Mutating an antibody Fv against PaaB

The surface that this antibody covers on PaaB, a phenylacetic acid degradation protein from Bacillaceae, consists of a helix with exposed hydrophobic side chains, a neighboring strand and an acidic loop. The binder is an Fv, made of the variable domains of a heavy chain (HC) and a light chain (LC).

Target sequence: MNKQVEYVLFTRIKRGDDLMEIGSFKAADSELAKIYAEHIYDEEDWVEMQVVPKSEFISVRQPEPLFNKEGVK

Starting design: VH: QVQLQQSGPRLVRPSQTLSLTCAISGDSVSNSVVFESWIRQSPSRGLEWLGRTIFTREWKNDYAVSVKSRITVNPDTSRNQFTLQLNSVTPEDTALYYCARLVVFPSGGGYILKYYWGQGTLVTVSS VL: QSALTQPASVSGSPGQSITISCTGTSSDIGYTKRVNWYQQHPDKAPKVLLYEVSKRPSGVSSRFSGSKSGNTASLTISGLQAEDQADYHCSSKASGNTFVFGGGTKLTVL

All structures and binding effects here are computed, not measured. Binder residues carry the label HC or LC and are numbered sequentially along each chain; unlabeled residues belong to the target. Each trial is compared with the baseline, the best design up to that point.

The first trial makes the mutation HC V33W in CDR-H1, where the valine only grazes target Y36. Swapping in tryptophan is predicted to leave the Fv an equally good binder. The indole rests against Q4 and Y36, and the pose shifts, bringing HC F35 onto the helix as HC V34 leaves it. These gains and losses may cancel, and the valine stays.

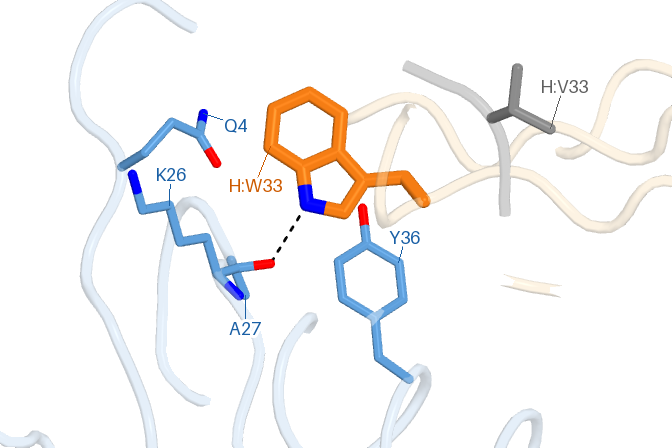
HC V33W near target Q4, K26, A27 and Y36, with the old binder laid onto the new pose, the old side chain gray, the new one orange and target residues blue. The close-ups each come from a single predicted structure, whose polar contacts are dashed; some don't hold up in repeat predictions, and the text doesn't count them.

The next trial combines HC S32W, R52N and L113T. The serine lightly touches target L32 and Y36, the arginine brushes H39, I40 and D42, and the leucine lies against I35 and H39. Predicted affinity registers a drop, and the set is discarded. The variant cannot be placed reliably on the target, and no single mutation can be blamed.

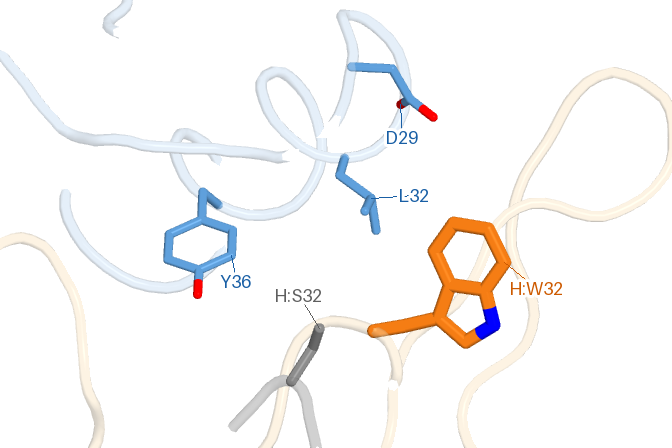
HC S32W with target D29, L32 and Y36.

HC I54L changes a CDR-H2 isoleucine that rests on target I40. Under this mutation, the predicted affinity hardly moves. The variant's pose is uncertain, but leucine preserves the size and hydrophobicity of isoleucine, which may be why it is tolerated. The baseline is unchanged.

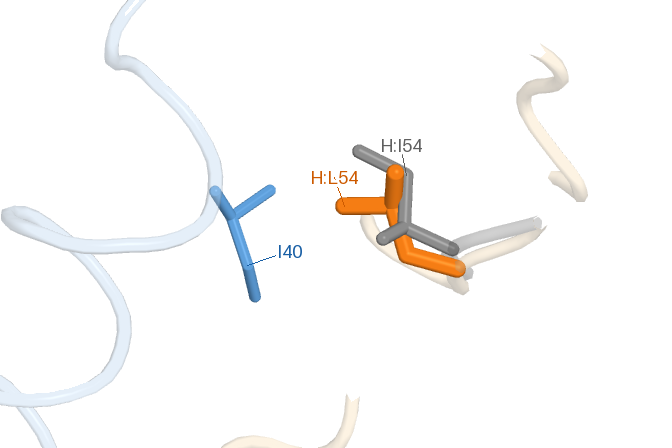
HC I54L beside target I40, with the variant laid onto the earlier design's pose.

In CDR-L3, LC N97H replaces an asparagine that lies against target E43. For this variant, the computed strength of binding persists. No dependable pose shows what the histidine does near the acidic loop, and the asparagine is retained.

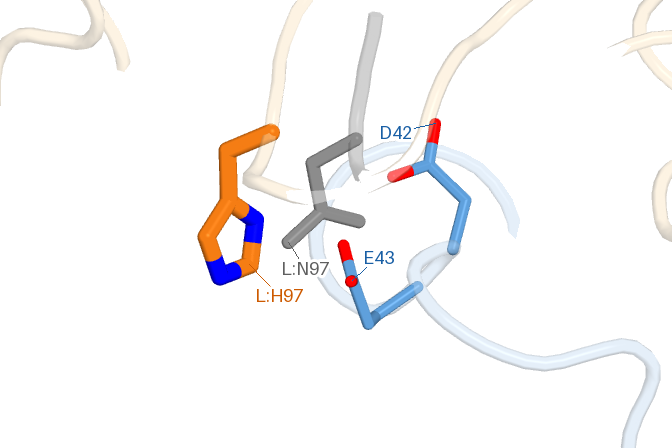
LC N97H with target D42 and E43.

HC L113V shortens the CDR-H3 leucine that contacts target I35 and H39. What it produces is essentially unaltered binding in the prediction. The valine makes no lasting contact, but the Fv shifts so that HC V33 and HC F35 meet the helix in place of HC V34. That rearrangement may compensate for the shorter side chain. The mutation is not kept.

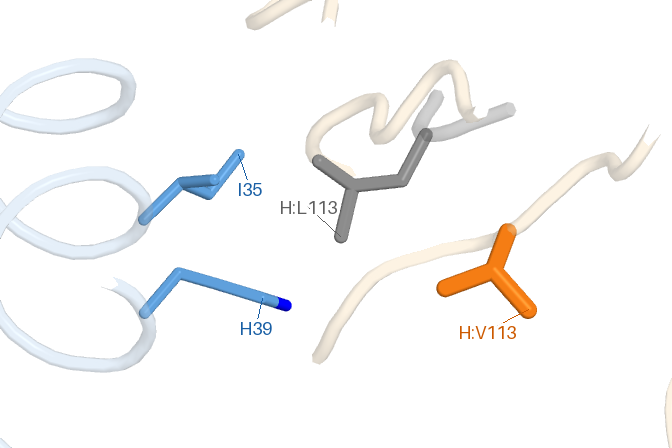
HC L113V with target I35 and H39.

LC Y31F removes the hydroxyl from a CDR-L1 tyrosine that skims target E43, E44 and D45. Carrying it, the Fv is expected to bind like the baseline, which stays in place. The phenylalanine finds no steady partner, suggesting that neither aromatic ring offers much to these carboxylates.

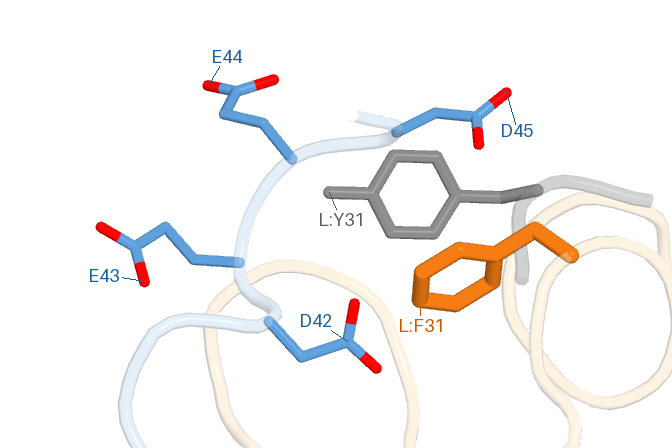
LC Y31F beside target D42, E43, E44 and D45.

HC Y111M alters a CDR-H3 tyrosine that hydrogen bonds to target D29 and lies against D29, E31, L32 and I35. Swapping in methionine leaves the predicted binding about as strong as before. In a shifted pose, the methionine meets I35 and E38, while HC V33 and HC F35 again move onto the helix. The new packing may offset what is lost, and the tyrosine remains.

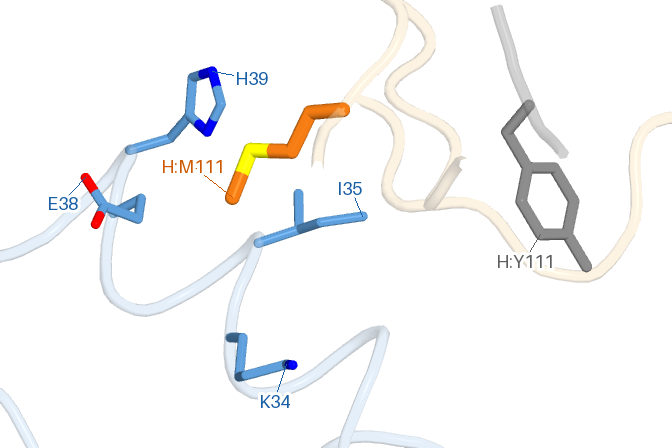
HC Y111M with target K34, I35, E38 and H39, the old binder laid onto the new pose.

HC R57G removes a CDR-H2 side chain that forms a salt bridge with target E21 and a hydrogen bond with S24. Predicted affinity registers a rise, and this variant becomes the baseline. The glycine scarcely reaches K26, but the pose shifts: HC V33 gains L32 and I35, HC F35 gains H39, and HC V34 and HC L102 lose their helix contacts. Removing the arginine, or adding backbone flexibility, may let CDR-H2 settle more comfortably. Similar shifts accompany neutral mutations, however, so the movement alone does not explain the gain.

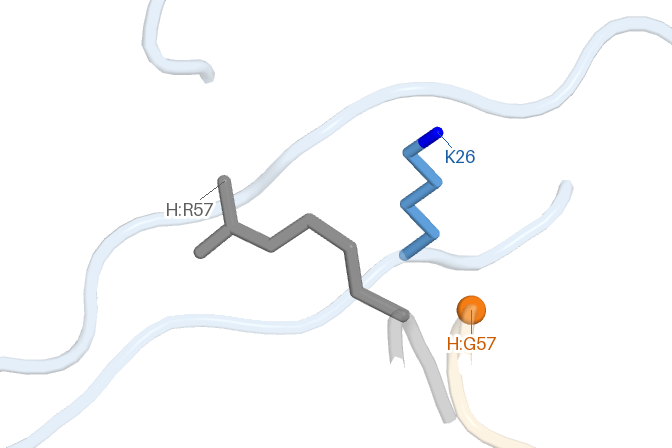
HC R57G near target K26, with the old binder laid onto the new pose.

HC I54W enlarges an isoleucine that now contacts both target Y36 and I40. What this produces is tighter predicted binding, and the tryptophan is carried forward. It has the same two partners, while LC R34 gains packing against E38. The broad indole probably covers the hydrophobic patch more fully than isoleucine can.

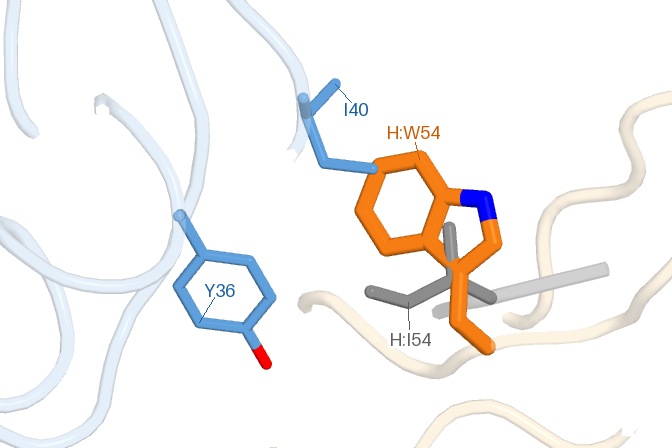
HC I54W with target Y36 and I40.

HC V33F replaces a valine that now sits among target L32, I35 and Y36. Carrying phenylalanine, the Fv is predicted to bind far worse than the baseline, so the valine stays. No reliable pose emerges, but the site may have become too snug for a ring. The tolerance of tryptophan in the first trial fits this reading, since the position then lay at the fringe of the interface.

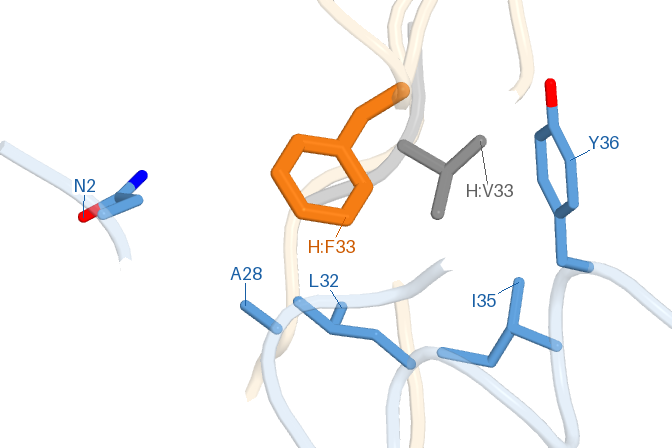
HC V33F with target N2, A28, L32, I35 and Y36.

LC R34K changes a CDR-L1 arginine that lies against target E38 and H39, holding E38 by a salt bridge and by a hydrogen bond to its backbone. For this variant, the modelled strength of binding holds steady. Lysine keeps the hydrogen bond and the H39 contact and pairs with D42 instead. Either cation appears able to find an acidic partner here, and the baseline keeps arginine.

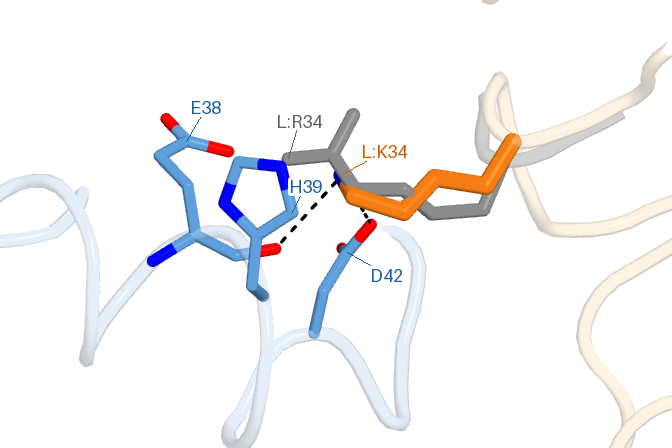
LC R34K with target E38, H39 and D42.

HC W54V, T56E and P106K are tried together. The tryptophan covers target Y36 and I40, the threonine touches Y36 and hydrogen bonds to the K26 backbone, and the CDR-H3 proline rests on E31, L32 and I35. Under these mutations, the predicted affinity moves sharply downward, and none is kept. The pose is unresolved. Shrinking one hydrophobic contact while placing charges at two others plausibly spoils the fit, but the effects cannot be separated.

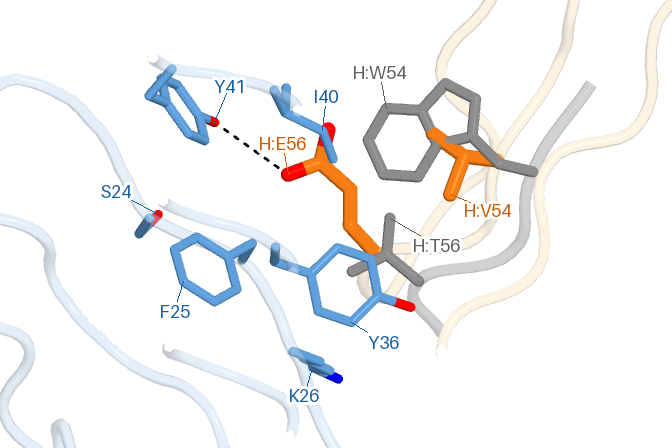
HC T56E and W54V with target S24, F25, K26, Y36, I40 and Y41.

HC Y115F takes the hydroxyl from a CDR-H3 tyrosine with no stable target contact. The result is much weaker predicted binding, and the tyrosine is retained. Phenylalanine also makes no steady contact, while LC R34 loses its packing and salt bridge with target E38. Direct contacts do not explain so large a loss; the hydroxyl may help support the binding loops from within the Fv.

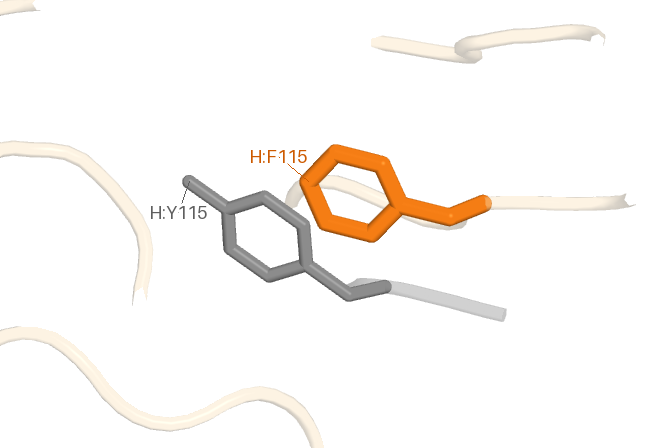
HC Y115F, with no target residue close enough to be drawn.

Another trial joins HC L113S with LC K33R and LC K93R. The leucine by now only brushes target H39, LC K33 forms a salt bridge with E38, and LC K93 hydrogen bonds to the backbone of H39 and I40. Carrying all three, the Fv is predicted to bind better than the baseline and takes its place. The serine stays marginal, while LC R33 hydrogen bonds to D42 through its own backbone. LC R93 bonds to the backbone of I40 and D42 and forms a salt bridge with E43, and LC T32 gains hydrogen bonds to D42. This richer polar network is a likely cause, though the credit belongs to the set.

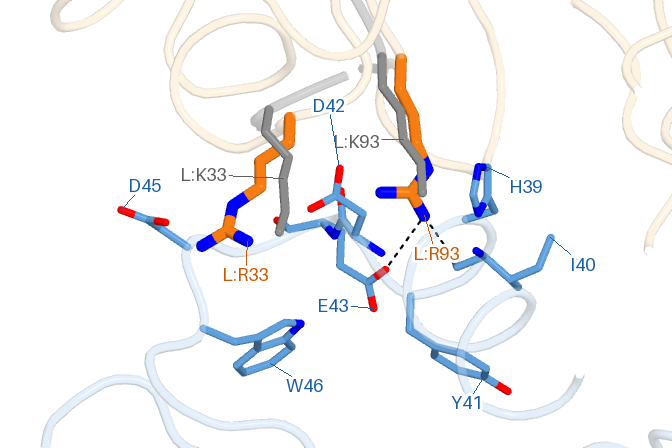
LC K93R and K33R with target H39, I40, Y41, D42, E43, D45 and W46.

HC W54L puts leucine in place of the tryptophan lying across target Y36 and I40. The swap is expected to leave the Fv a far weaker binder, and it is not adopted. Leucine reaches only I40, and hydrogen bonds from HC T56 to K26 and from LC T32 to D42 disappear. The large ring thus seems both to span the patch and to steady contacts elsewhere.

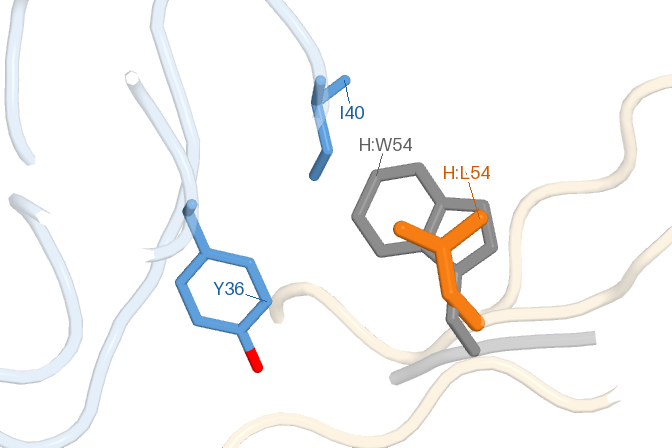
HC W54L with target Y36 and I40.

HC F35Y, HC W54R and LC R33L come as a group. The phenylalanine rests on target H39 and I40, the tryptophan on Y36 and I40, and the arginine's backbone bonds to D42. Predicted affinity registers a steep fall, and the baseline stands. In a shifted pose, the tyrosine hydrogen bonds to H39 but leaves I40, HC R54 only grazes the helix, and the leucine has no steady partner. Losing the tryptophan probably contributes, given the previous trial, although the other mutations may also matter.

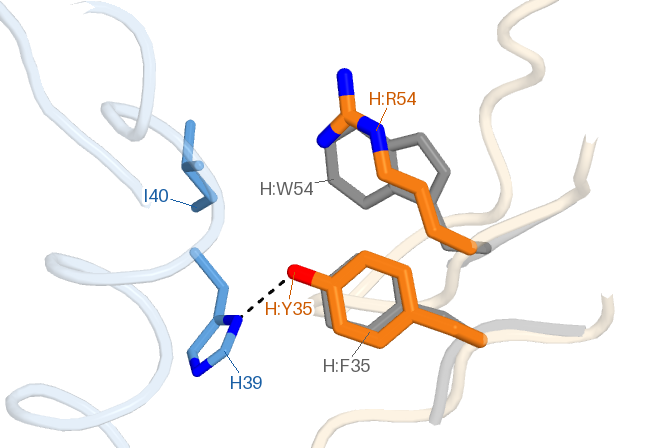
HC F35Y and W54R with target H39 and I40, the old binder laid onto the new pose.

LC R93K restores lysine where arginine bonds to the backbone of target I40 and D42 and pairs with E43. Under this mutation, the computed affinity stays about level. Lysine bonds to the backbone of H39 and I40 and pairs with D42, while several CDR-L1 hydrogen bonds to D42 are lost. Either cation seems to serve, so this arginine alone is unlikely to explain the earlier gain from three mutations. It remains in the baseline.

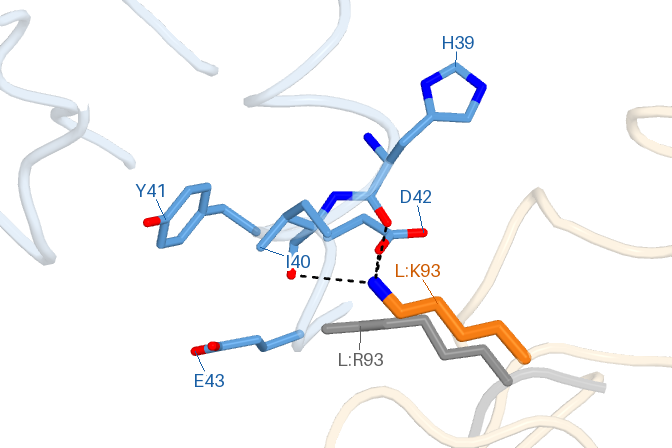
LC R93K with target H39, I40, Y41, D42 and E43.

LC Y31K replaces the tyrosine that makes only glancing contact with target D42 through D45. For this variant, the predicted strength of binding grows, and the lysine is kept. It lies against E43, hydrogen bonds to that residue's backbone and forms a salt bridge with E44, although LC T32 loses its bond to the D42 backbone. Since phenylalanine makes little difference here, a flexible positive side chain facing the acidic loop is the likely advantage.

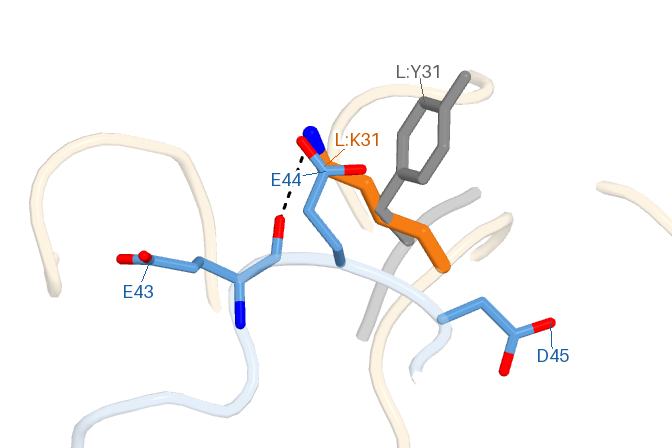
LC Y31K with target E43, E44 and D45.

This variant is the best of the series, carrying HC I54W, R57G and L113S together with LC Y31K, K33R and K93R. It is predicted to bind far better than the starting design, and its interface is modelled with confidence.

Final design: VH: QVQLQQSGPRLVRPSQTLSLTCAISGDSVSNSVVFESWIRQSPSRGLEWLGRTWFTGEWKNDYAVSVKSRITVNPDTSRNQFTLQLNSVTPEDTALYYCARLVVFPSGGGYISKYYWGQGTLVTVSS VL: QSALTQPASVSGSPGQSITISCTGTSSDIGKTRRVNWYQQHPDKAPKVLLYEVSKRPSGVSSRFSGSKSGNTASLTISGLQAEDQADYHCSSRASGNTFVFGGGTKLTVL

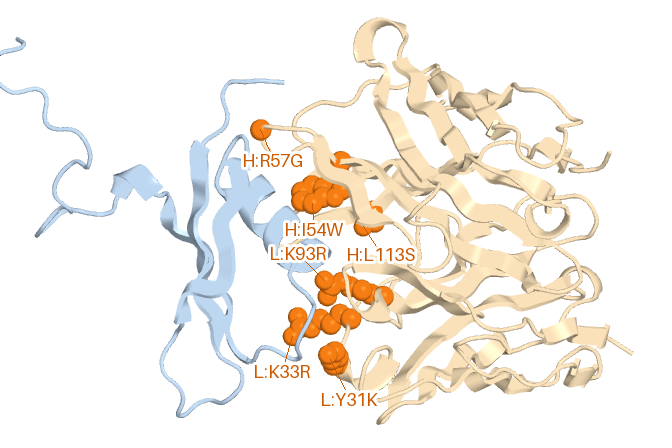
The whole final complex, with the target pale blue, the binder pale orange and the side chains that differ from the start as orange spheres.

On the PaaB helix, the predictions favor closely fitted hydrophobic contact. The clearest preference is for tryptophan at HC 54, spanning target Y36 and I40. A compact valine suits HC 33 among L32, I35 and Y36, while HC F35, V104, P106 and Y111 complete the cover. HC T56 adds a hydrogen bond to the neighboring strand, and glycine is favored over arginine at HC 57, even at the cost of a salt bridge.

Along the acidic stretch from target E38 to D45, the predictions favor positive side chains that can also donate hydrogen bonds to the backbone: lysine at LC 31, and either lysine or arginine at LC 34 and LC 93. They argue against a smaller residue at HC 54, phenylalanine at HC 33 once that position sits on the helix, and removal of the hydroxyl from HC Y115. Adding charge to the residues that cover the hydrophobic patch also looks unfavorable, though that evidence comes only from combined mutations.